Interviewer: The target is a DUF1090 domain-containing protein from Comamonadaceae: MKRDSSMTAFTRMLVATATALTFSSMAAAQQADPSECEQKRAGVTAEVEEAKAAGQTDRVRGLERALAEIKVSCTEPGQKAKRDRRVSQKEKDVTKRQHELEEAQRDGNADKIAKRQAKLKEAQDELAAARKK

The starting nanobody, numbered sequentially, is: QVQLVESGGGLVQAGGSLRLSCAASGSVSNIKMMGWYRQAPGKQRELVAAITSRGKPAYADSVKGRFTISRDNAKNTVYLQMNSLKPGDTAVYYCNLLKSVRGILLLYWGQGTQVTVSS

Here is the predicted structure of the unmutated complex.
Amino acid sequence: MKRDSSMTAFTRMLVATATALTFSSMAAAQQADPSECEQKRAGVTAEVEEAKAAGQTDRVRGLERALAEIKVSCTEPGQKAKRDRRVSQKEKDVTKRQHELEEAQRDGNADKIAKRQAKLKEAQDELAAARKK
Amino acid sequence: QVQLVESGGGLVQAGGSLRLSCAASGSVSNIKMMGWYRQAPGKQRELVAAITSRGKPAYADSVKGRFTISRDNAKNTVYLQMNSLKPGDTAVYYCNLLKSVRGILLLYWGQGTQVTVSS
């Protein structure tokens, strides 16, 4: 490998990883899209009603607290923002690969054309995958 | 959708010639490039020749001077004239087409045609 950078960022990894993990943990804690968040809230709401009907006052309070926590942990803006950043980065990658292929076509270099077509396909597949989440 | 149909393959003796054709049909607007790849058994597919919509050709070094790619714009068809064929040219030849749809480049492939060069 050419770049023998000793990863100065690696020695700072505890700070960067803690920050990144904090954002990733927030995004990962949003395990549901809007319909999944609604399903989760509806399920706990149904348990609240069941507990009320059974006179289970302590269970009702516990379930209402769990419902409030779900409303906080399953947030639509956080999931949307993460998804938008990922999609935007993949869109930039595709644009870059398209420009590189056009350059190879202008050069008339068969090996470059073949490599750039393969790279473009890879970038397009990654963008499609990012849009499906 | 684009469909690509190759023709013109077959068996030929070394030193002989073949002419491959590839006709594109369907949604054939905004074609940027058409070309030919080949794949021999146990080998990776390689670009043989390509031609842009403006007529600029590109050739693999192994075929320069022997193969000529050309295009009929009215028929959305490309041809590969293969002269001075060698046993090493034996492969399945695939037509390839690159087009633009709303700024996105899309690749299409034909089903392939066998070329066999006997010594």

All structures and outcomes here come from computer models, with no experimental testing.

The first candidate is A58L/N96K/G103R/L107V. What do those positions touch?

Designer: The binder's Ala58, in CDR2, rests on target Gly108 and Ala110. In CDR3, Asn96 hydrogen-bonds to target Gln117, Leu107 lies against it, and the Gly103 backbone bonds to target Gln98. The candidate is predicted to bind far more weakly, with no reliable pose. Crowding is plausible, but no single mutation can be blamed.

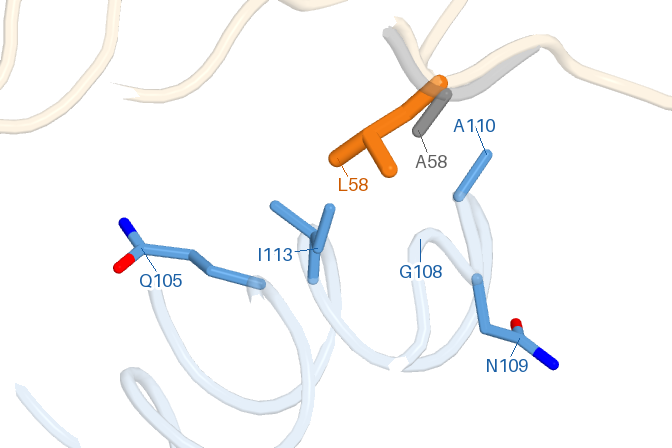
A58L near target Gly108, Ala110 and Ile113, with the old side chain gray, the new one orange and target residues blue. Here and below, any dashes link polar atoms that lie close in one sampled model; the text follows the consensus of the predictions, so the two can differ.

Interviewer: So the starting design remains the reference. What about M33F/A58N/L98M/L105Y?

Designer: Binder Met33, in CDR1, contacts target Gln105 and Ile113, and binder Leu98, in CDR3, meets target Leu101. Binder Leu105 leans on target Gln98 and Leu120, its backbone bonding to Gln98 and Gln124. Changing these along with Ala58 comes out far behind in the prediction. The placement is uncertain, leaving the cause open.

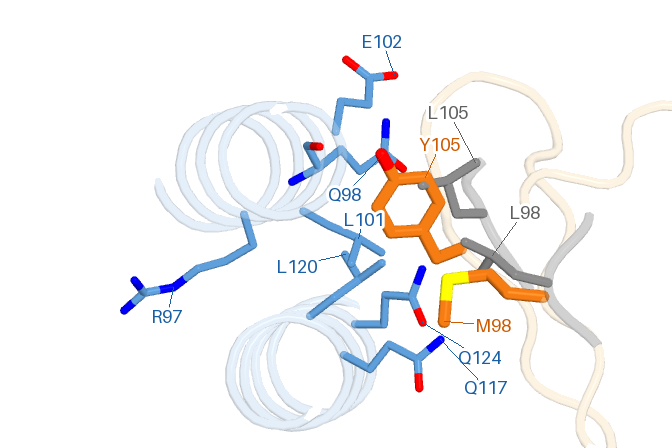
L105Y and L98M near target Gln98, Leu101 and Leu120.

Interviewer: And L105G alone?

Designer: This removes the side chain resting on target Gln98 and Leu120. It is predicted to be strongly deleterious, and no dependable pose emerges. Glycine can still make backbone hydrogen bonds, so lost packing or a floppier loop is the likely cost.

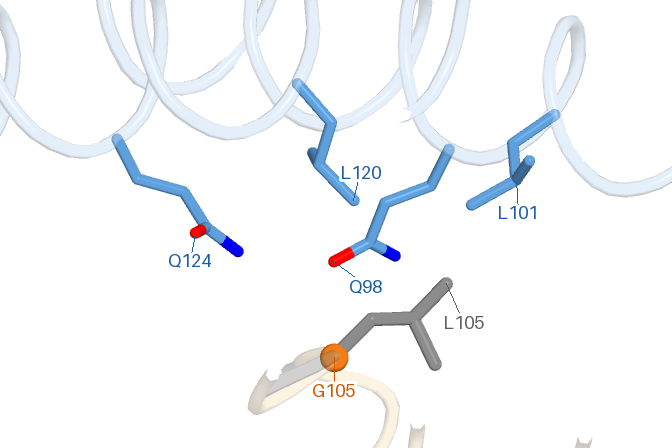
L105G beside target Gln98, Leu120 and Gln124.

Interviewer: How does L98Y/L105N fare?

Designer: These binder leucines cover target Leu101 and Leu120, respectively. Replacing both is predicted to destabilize the complex greatly. Without a trustworthy pose, I can only suggest that tyrosine fits poorly or asparagine offers too little nonpolar surface.

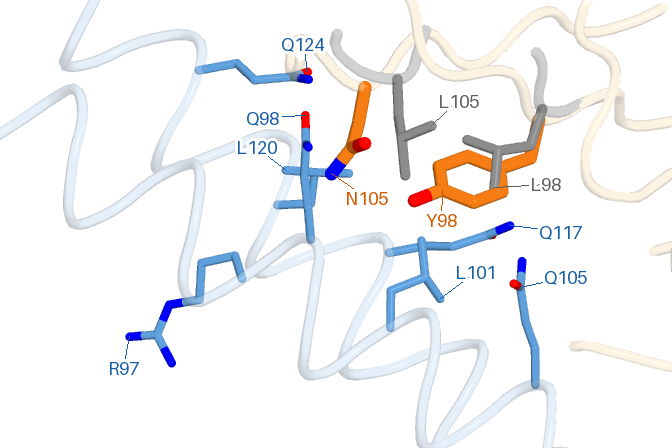
L105N and L98Y near target Gln98, Leu101 and Leu120.

Interviewer: What happens with Y59E/G103A?

Designer: Binder Tyr59, in CDR2, only grazes target Ala110, while Gly103 bonds to target Gln98 through its backbone. The pair is predicted to bind much more weakly and has no clear pose. The loop may need glycine's freedom, though the new charge could also matter.

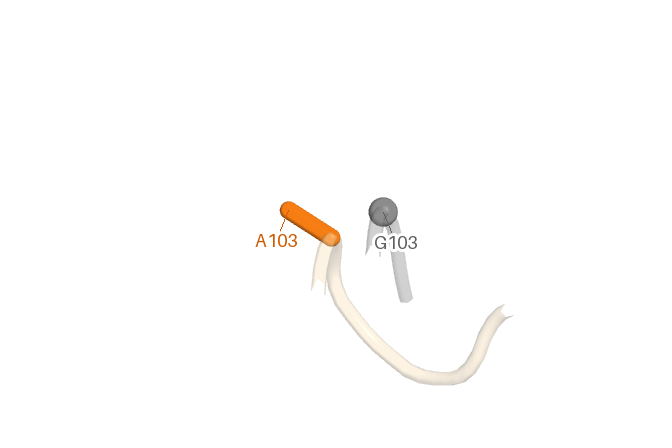
G103A, with no target residue close enough to be drawn.

Interviewer: And I104Q?

Designer: Binder Ile104, in CDR3, brushes target Gln98 and Gln124. Glutamine comes out behind in the prediction, with no convincing placement. Such faint contacts don't explain the loss.

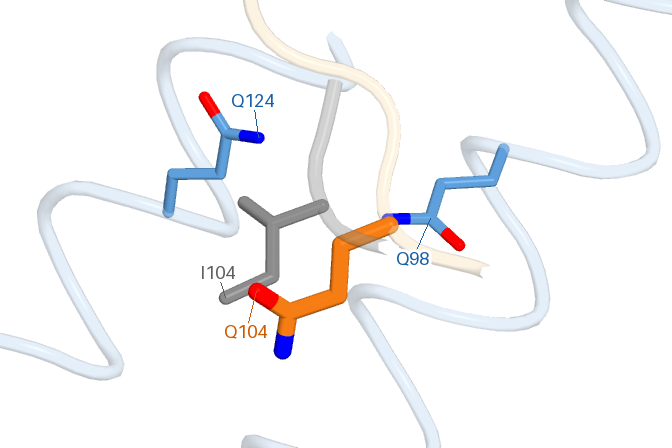
I104Q near target Gln98 and Gln124.

Interviewer: What does L98F do?

Designer: Binder Leu98 sits against target Leu101. Phenylalanine is predicted to be highly deleterious, leaving the pose unresolved. Both side chains are hydrophobic, so the ring's size or shape is probably the problem.

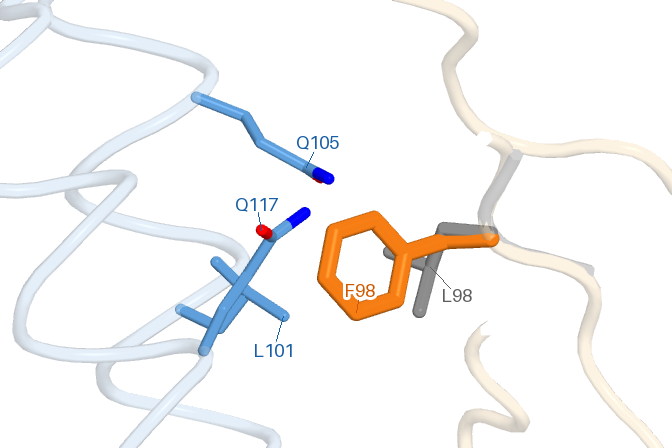
L98F near target Leu101, Gln105 and Gln117.

Interviewer: And M33Q?

Designer: Binder Met33 lies against target Gln105 and Ile113. With glutamine, the nanobody is predicted to bind more tightly, and this becomes the reference. Gln33 gives up Ile113 but still rests on Gln105, and it hydrogen-bonds to target Gln105 and Gln117. The pose shifts, and binder Lys56 settles against target Gly108. Glutamine probably suits this spot because it has roughly methionine's reach and adds an amide that can pair with the target's amides.

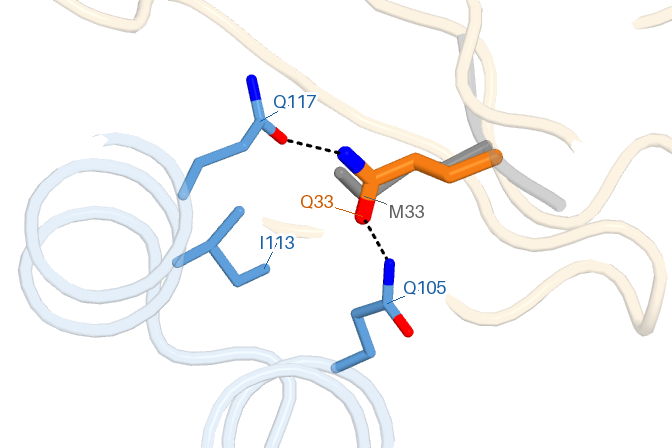
M33Q with target Gln105, Ile113 and Gln117.

Interviewer: What about adding V28T/P57L/A58S/I104L?

Designer: Binder Val28, in CDR1, has no lasting target contact. Pro57, in CDR2, skims target Gly108, Ala58 rests on Gly108 and Ala110, and Ile104 skims target Gln98. The candidate comes out ahead in the prediction, so all four mutations carry forward.

Ser58 hydrogen-bonds to the backbone of target Gly108, while the other three remain peripheral. Binder Tyr37 gains contact with target Ala114 as binder Leu47 loses it, and binder Thr52 leaves target Gln105. A small hydroxyl reaching the target's loop is an appealing explanation, but serine's contribution isn't isolated.

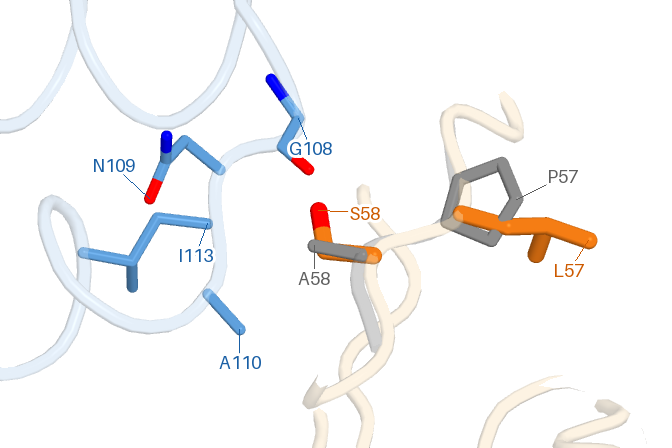
A58S and P57L near target Gly108, Asn109 and Ala110.

Interviewer: How does R54T/N96M/L104Q/L105Y compare with that reference?

Designer: Binder Arg54, in CDR2, makes no stable contact. Asn96 bonds to target Gln117, Leu104 grazes target Gln98, and Leu105 holds target Gln98, Leu120 and Gln124. The set is predicted to destabilize the complex severely. The nanobody sits differently, with Tyr105 against target Gln105, Asp107 and Gly108, and Met96 just brushing target Ala110. Methionine cannot replace asparagine's amide bond to Gln117, which may contribute.

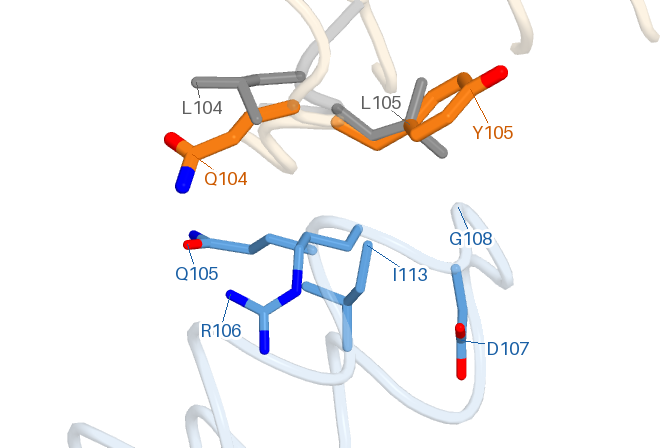
L105Y and L104Q near target Gln105, Asp107 and Gly108.

Interviewer: And L57F/S58N/L98F/L107P?

Designer: Binder Leu57 skims target Gly108, Ser58 bonds to its backbone, and Leu98 and Leu107 contact target Leu101 and Gln117, respectively. This falls far behind in the prediction. The nanobody moves to another site, with Phe98 on target Pro34, Gln39 and Ala42, and Pro107 on Ala42. L98F is already unfavorable alone, and proline may also distort CDR3.

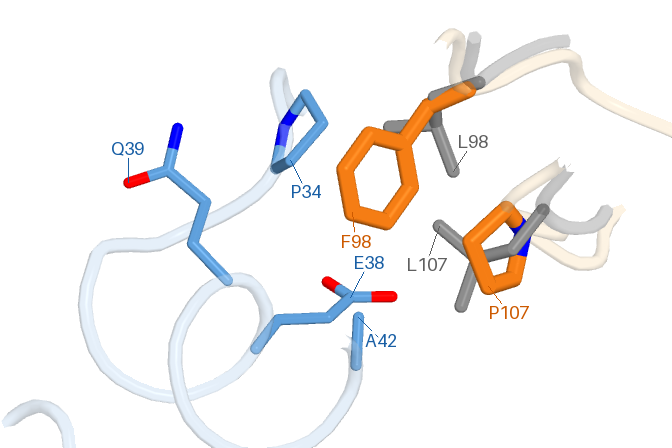
L98F and L107P near target Pro34, Gln39 and Ala42.

Interviewer: What comes of K56A/S58V/Y59R/L104T?

Designer: Binder Lys56 and Ser58 both meet target Gly108, while Tyr59 and Leu104 lightly touch target Ala110 and Gln98, respectively. Much weaker binding is predicted, without a credible pose. Shortening the lysine and removing serine's hydroxyl could loosen the hold on the target's loop.

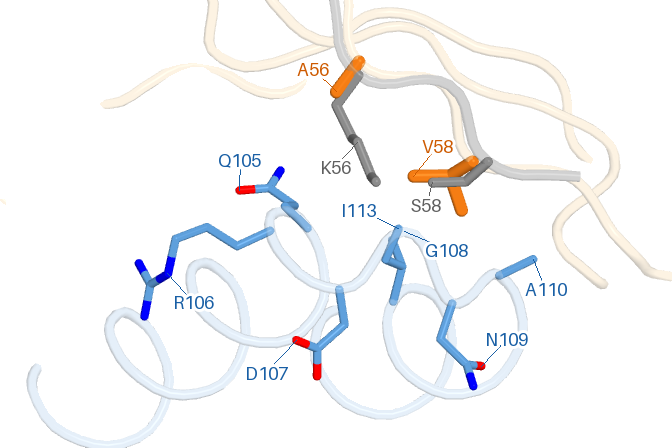
S58V and K56A near target Gly108, Asn109 and Ala110.

Interviewer: And R54P/S58E/L104G/L105V?

Designer: Binder Arg54 and Leu104 contribute little contact, but Ser58 bonds to target Gly108 and Leu105 lies on target Gln98 and Leu120. The combination is predicted to be very deleterious, with no settled placement. Glutamate may be too large beside the loop, or valine too short to reach Leu120.

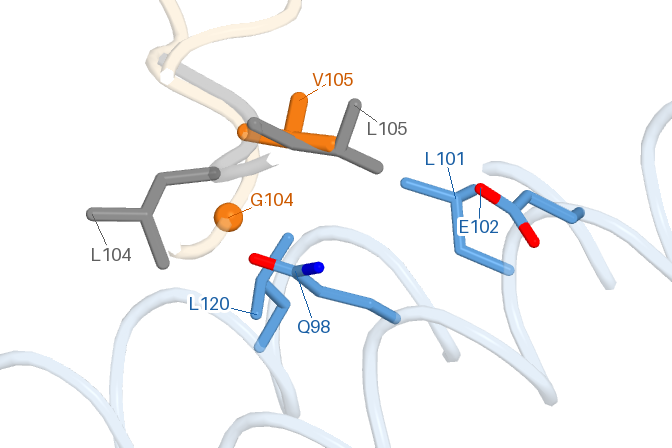
L105V and L104G near target Gln98, Leu101 and Leu120.

Interviewer: What about G103L by itself?

Designer: Binder Gly103 makes a backbone hydrogen bond to target Gln98. Leucine there is predicted to bind more weakly. That bond survives, but binder Leu105 loses its contact with target Leu120. Adding a side chain may reshape CDR3, a reading consistent with the earlier arginine and alanine candidates.

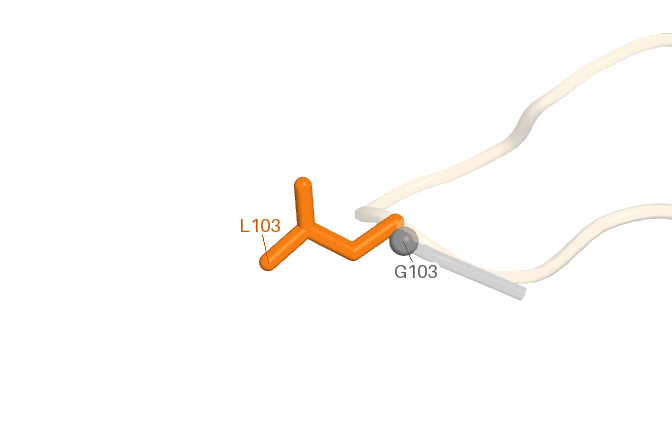
G103L, with no target residue near enough to show.

Interviewer: How about L105Y/L107I?

Designer: Binder Leu105 rests on target Gln98 and Leu120, with backbone bonds to Gln98 and Gln124, and binder Leu107 touches target Gln117. The pair is predicted to stabilize the complex and becomes the reference.

Tyr105 keeps those contacts, extends across target Leu101, Glu102 and Gln105, and hydrogen-bonds to Gln105. Ile107 keeps Gln117 and adds target Lys121, although binder Leu98 loses target Leu101. A broad ring with a polar tip seems to suit this mixed surface, but the two mutations share the credit. The earlier losses with L105Y may reflect its companion mutations or the different background.

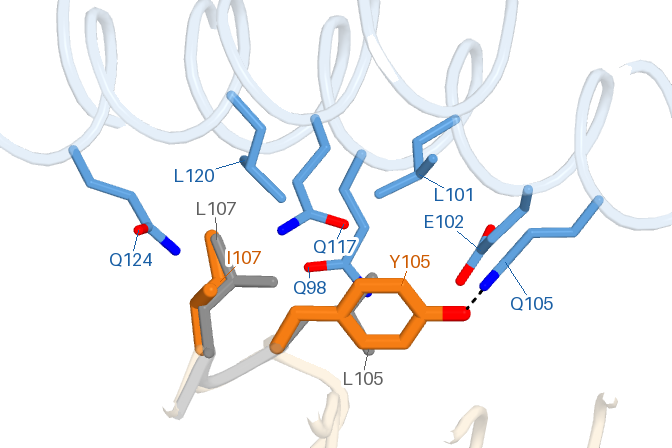
L105Y and L107I with target Gln98, Leu101, Gln105, Gln117 and Leu120.

Interviewer: And Q33H/Y105A?

Designer: Binder Gln33 and Tyr105 both hydrogen-bond to target Gln105, and the tyrosine also covers the surface from target Gln98 to Leu120. This candidate comes out far behind in the prediction and lacks a reliable pose. Alanine removes the whole ring, echoing the loss with glycine, though histidine may also fit poorly.

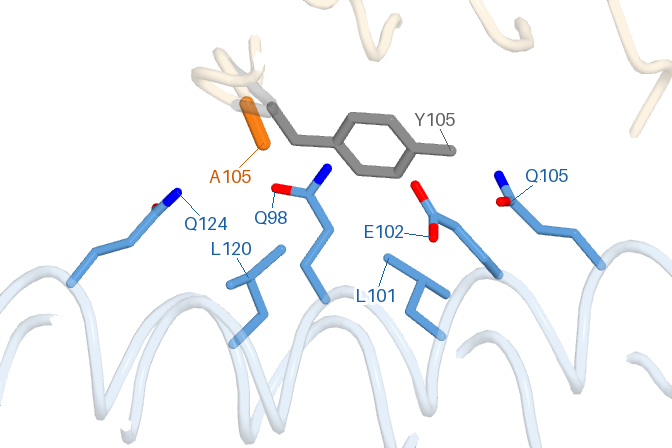
Y105A near target Gln98, Leu101, Gln105 and Leu120.

Interviewer: Which design is best overall?

Designer: The one carrying V28T/M33Q/P57L/A58S/I104L/L105Y/L107I. It is predicted to bind far more tightly than the start, with a confidently modelled interface.

Its sequence is: QVQLVESGGGLVQAGGSLRLSCAASGSTSNIKQMGWYRQAPGKQRELVAAITSRGKLSYADSVKGRFTISRDNAKNTVYLQMNSLKPGDTAVYYCNLLKSVRGLYLIYWGQGTQVTVSS

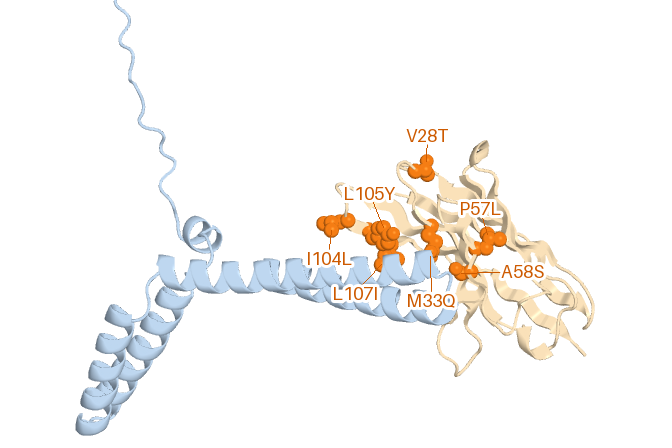
The final complex, with the target pale blue, the binder pale orange and the side chains that differ from the start as orange spheres.

Interviewer: What does this target want from a binder?

Designer: The predictions favor covering two helices and the loop between them with both packing and hydrogen bonds. Binder Gln33 offers an amide to target Gln105, while Asn96 and framework Tyr37 bond to target Gln117. At the target's Gly108 loop, binder position 58 appears to want something small, with serine adding a hydrogen bond and Lys56 packing alongside. Framework Leu47 covers target Ala110 and Ile113.

In CDR3, the models favor glycine at 103 and a large side chain at 105, best as tyrosine paired with Ile107. The backbone there bonds to target Gln98 and Gln124. They disfavor shrinking binder residue 105, adding a side chain at 103, an aromatic ring at 98 and glutamine at 104. Larger residues at 58 also look risky, although that evidence comes only from combined mutations.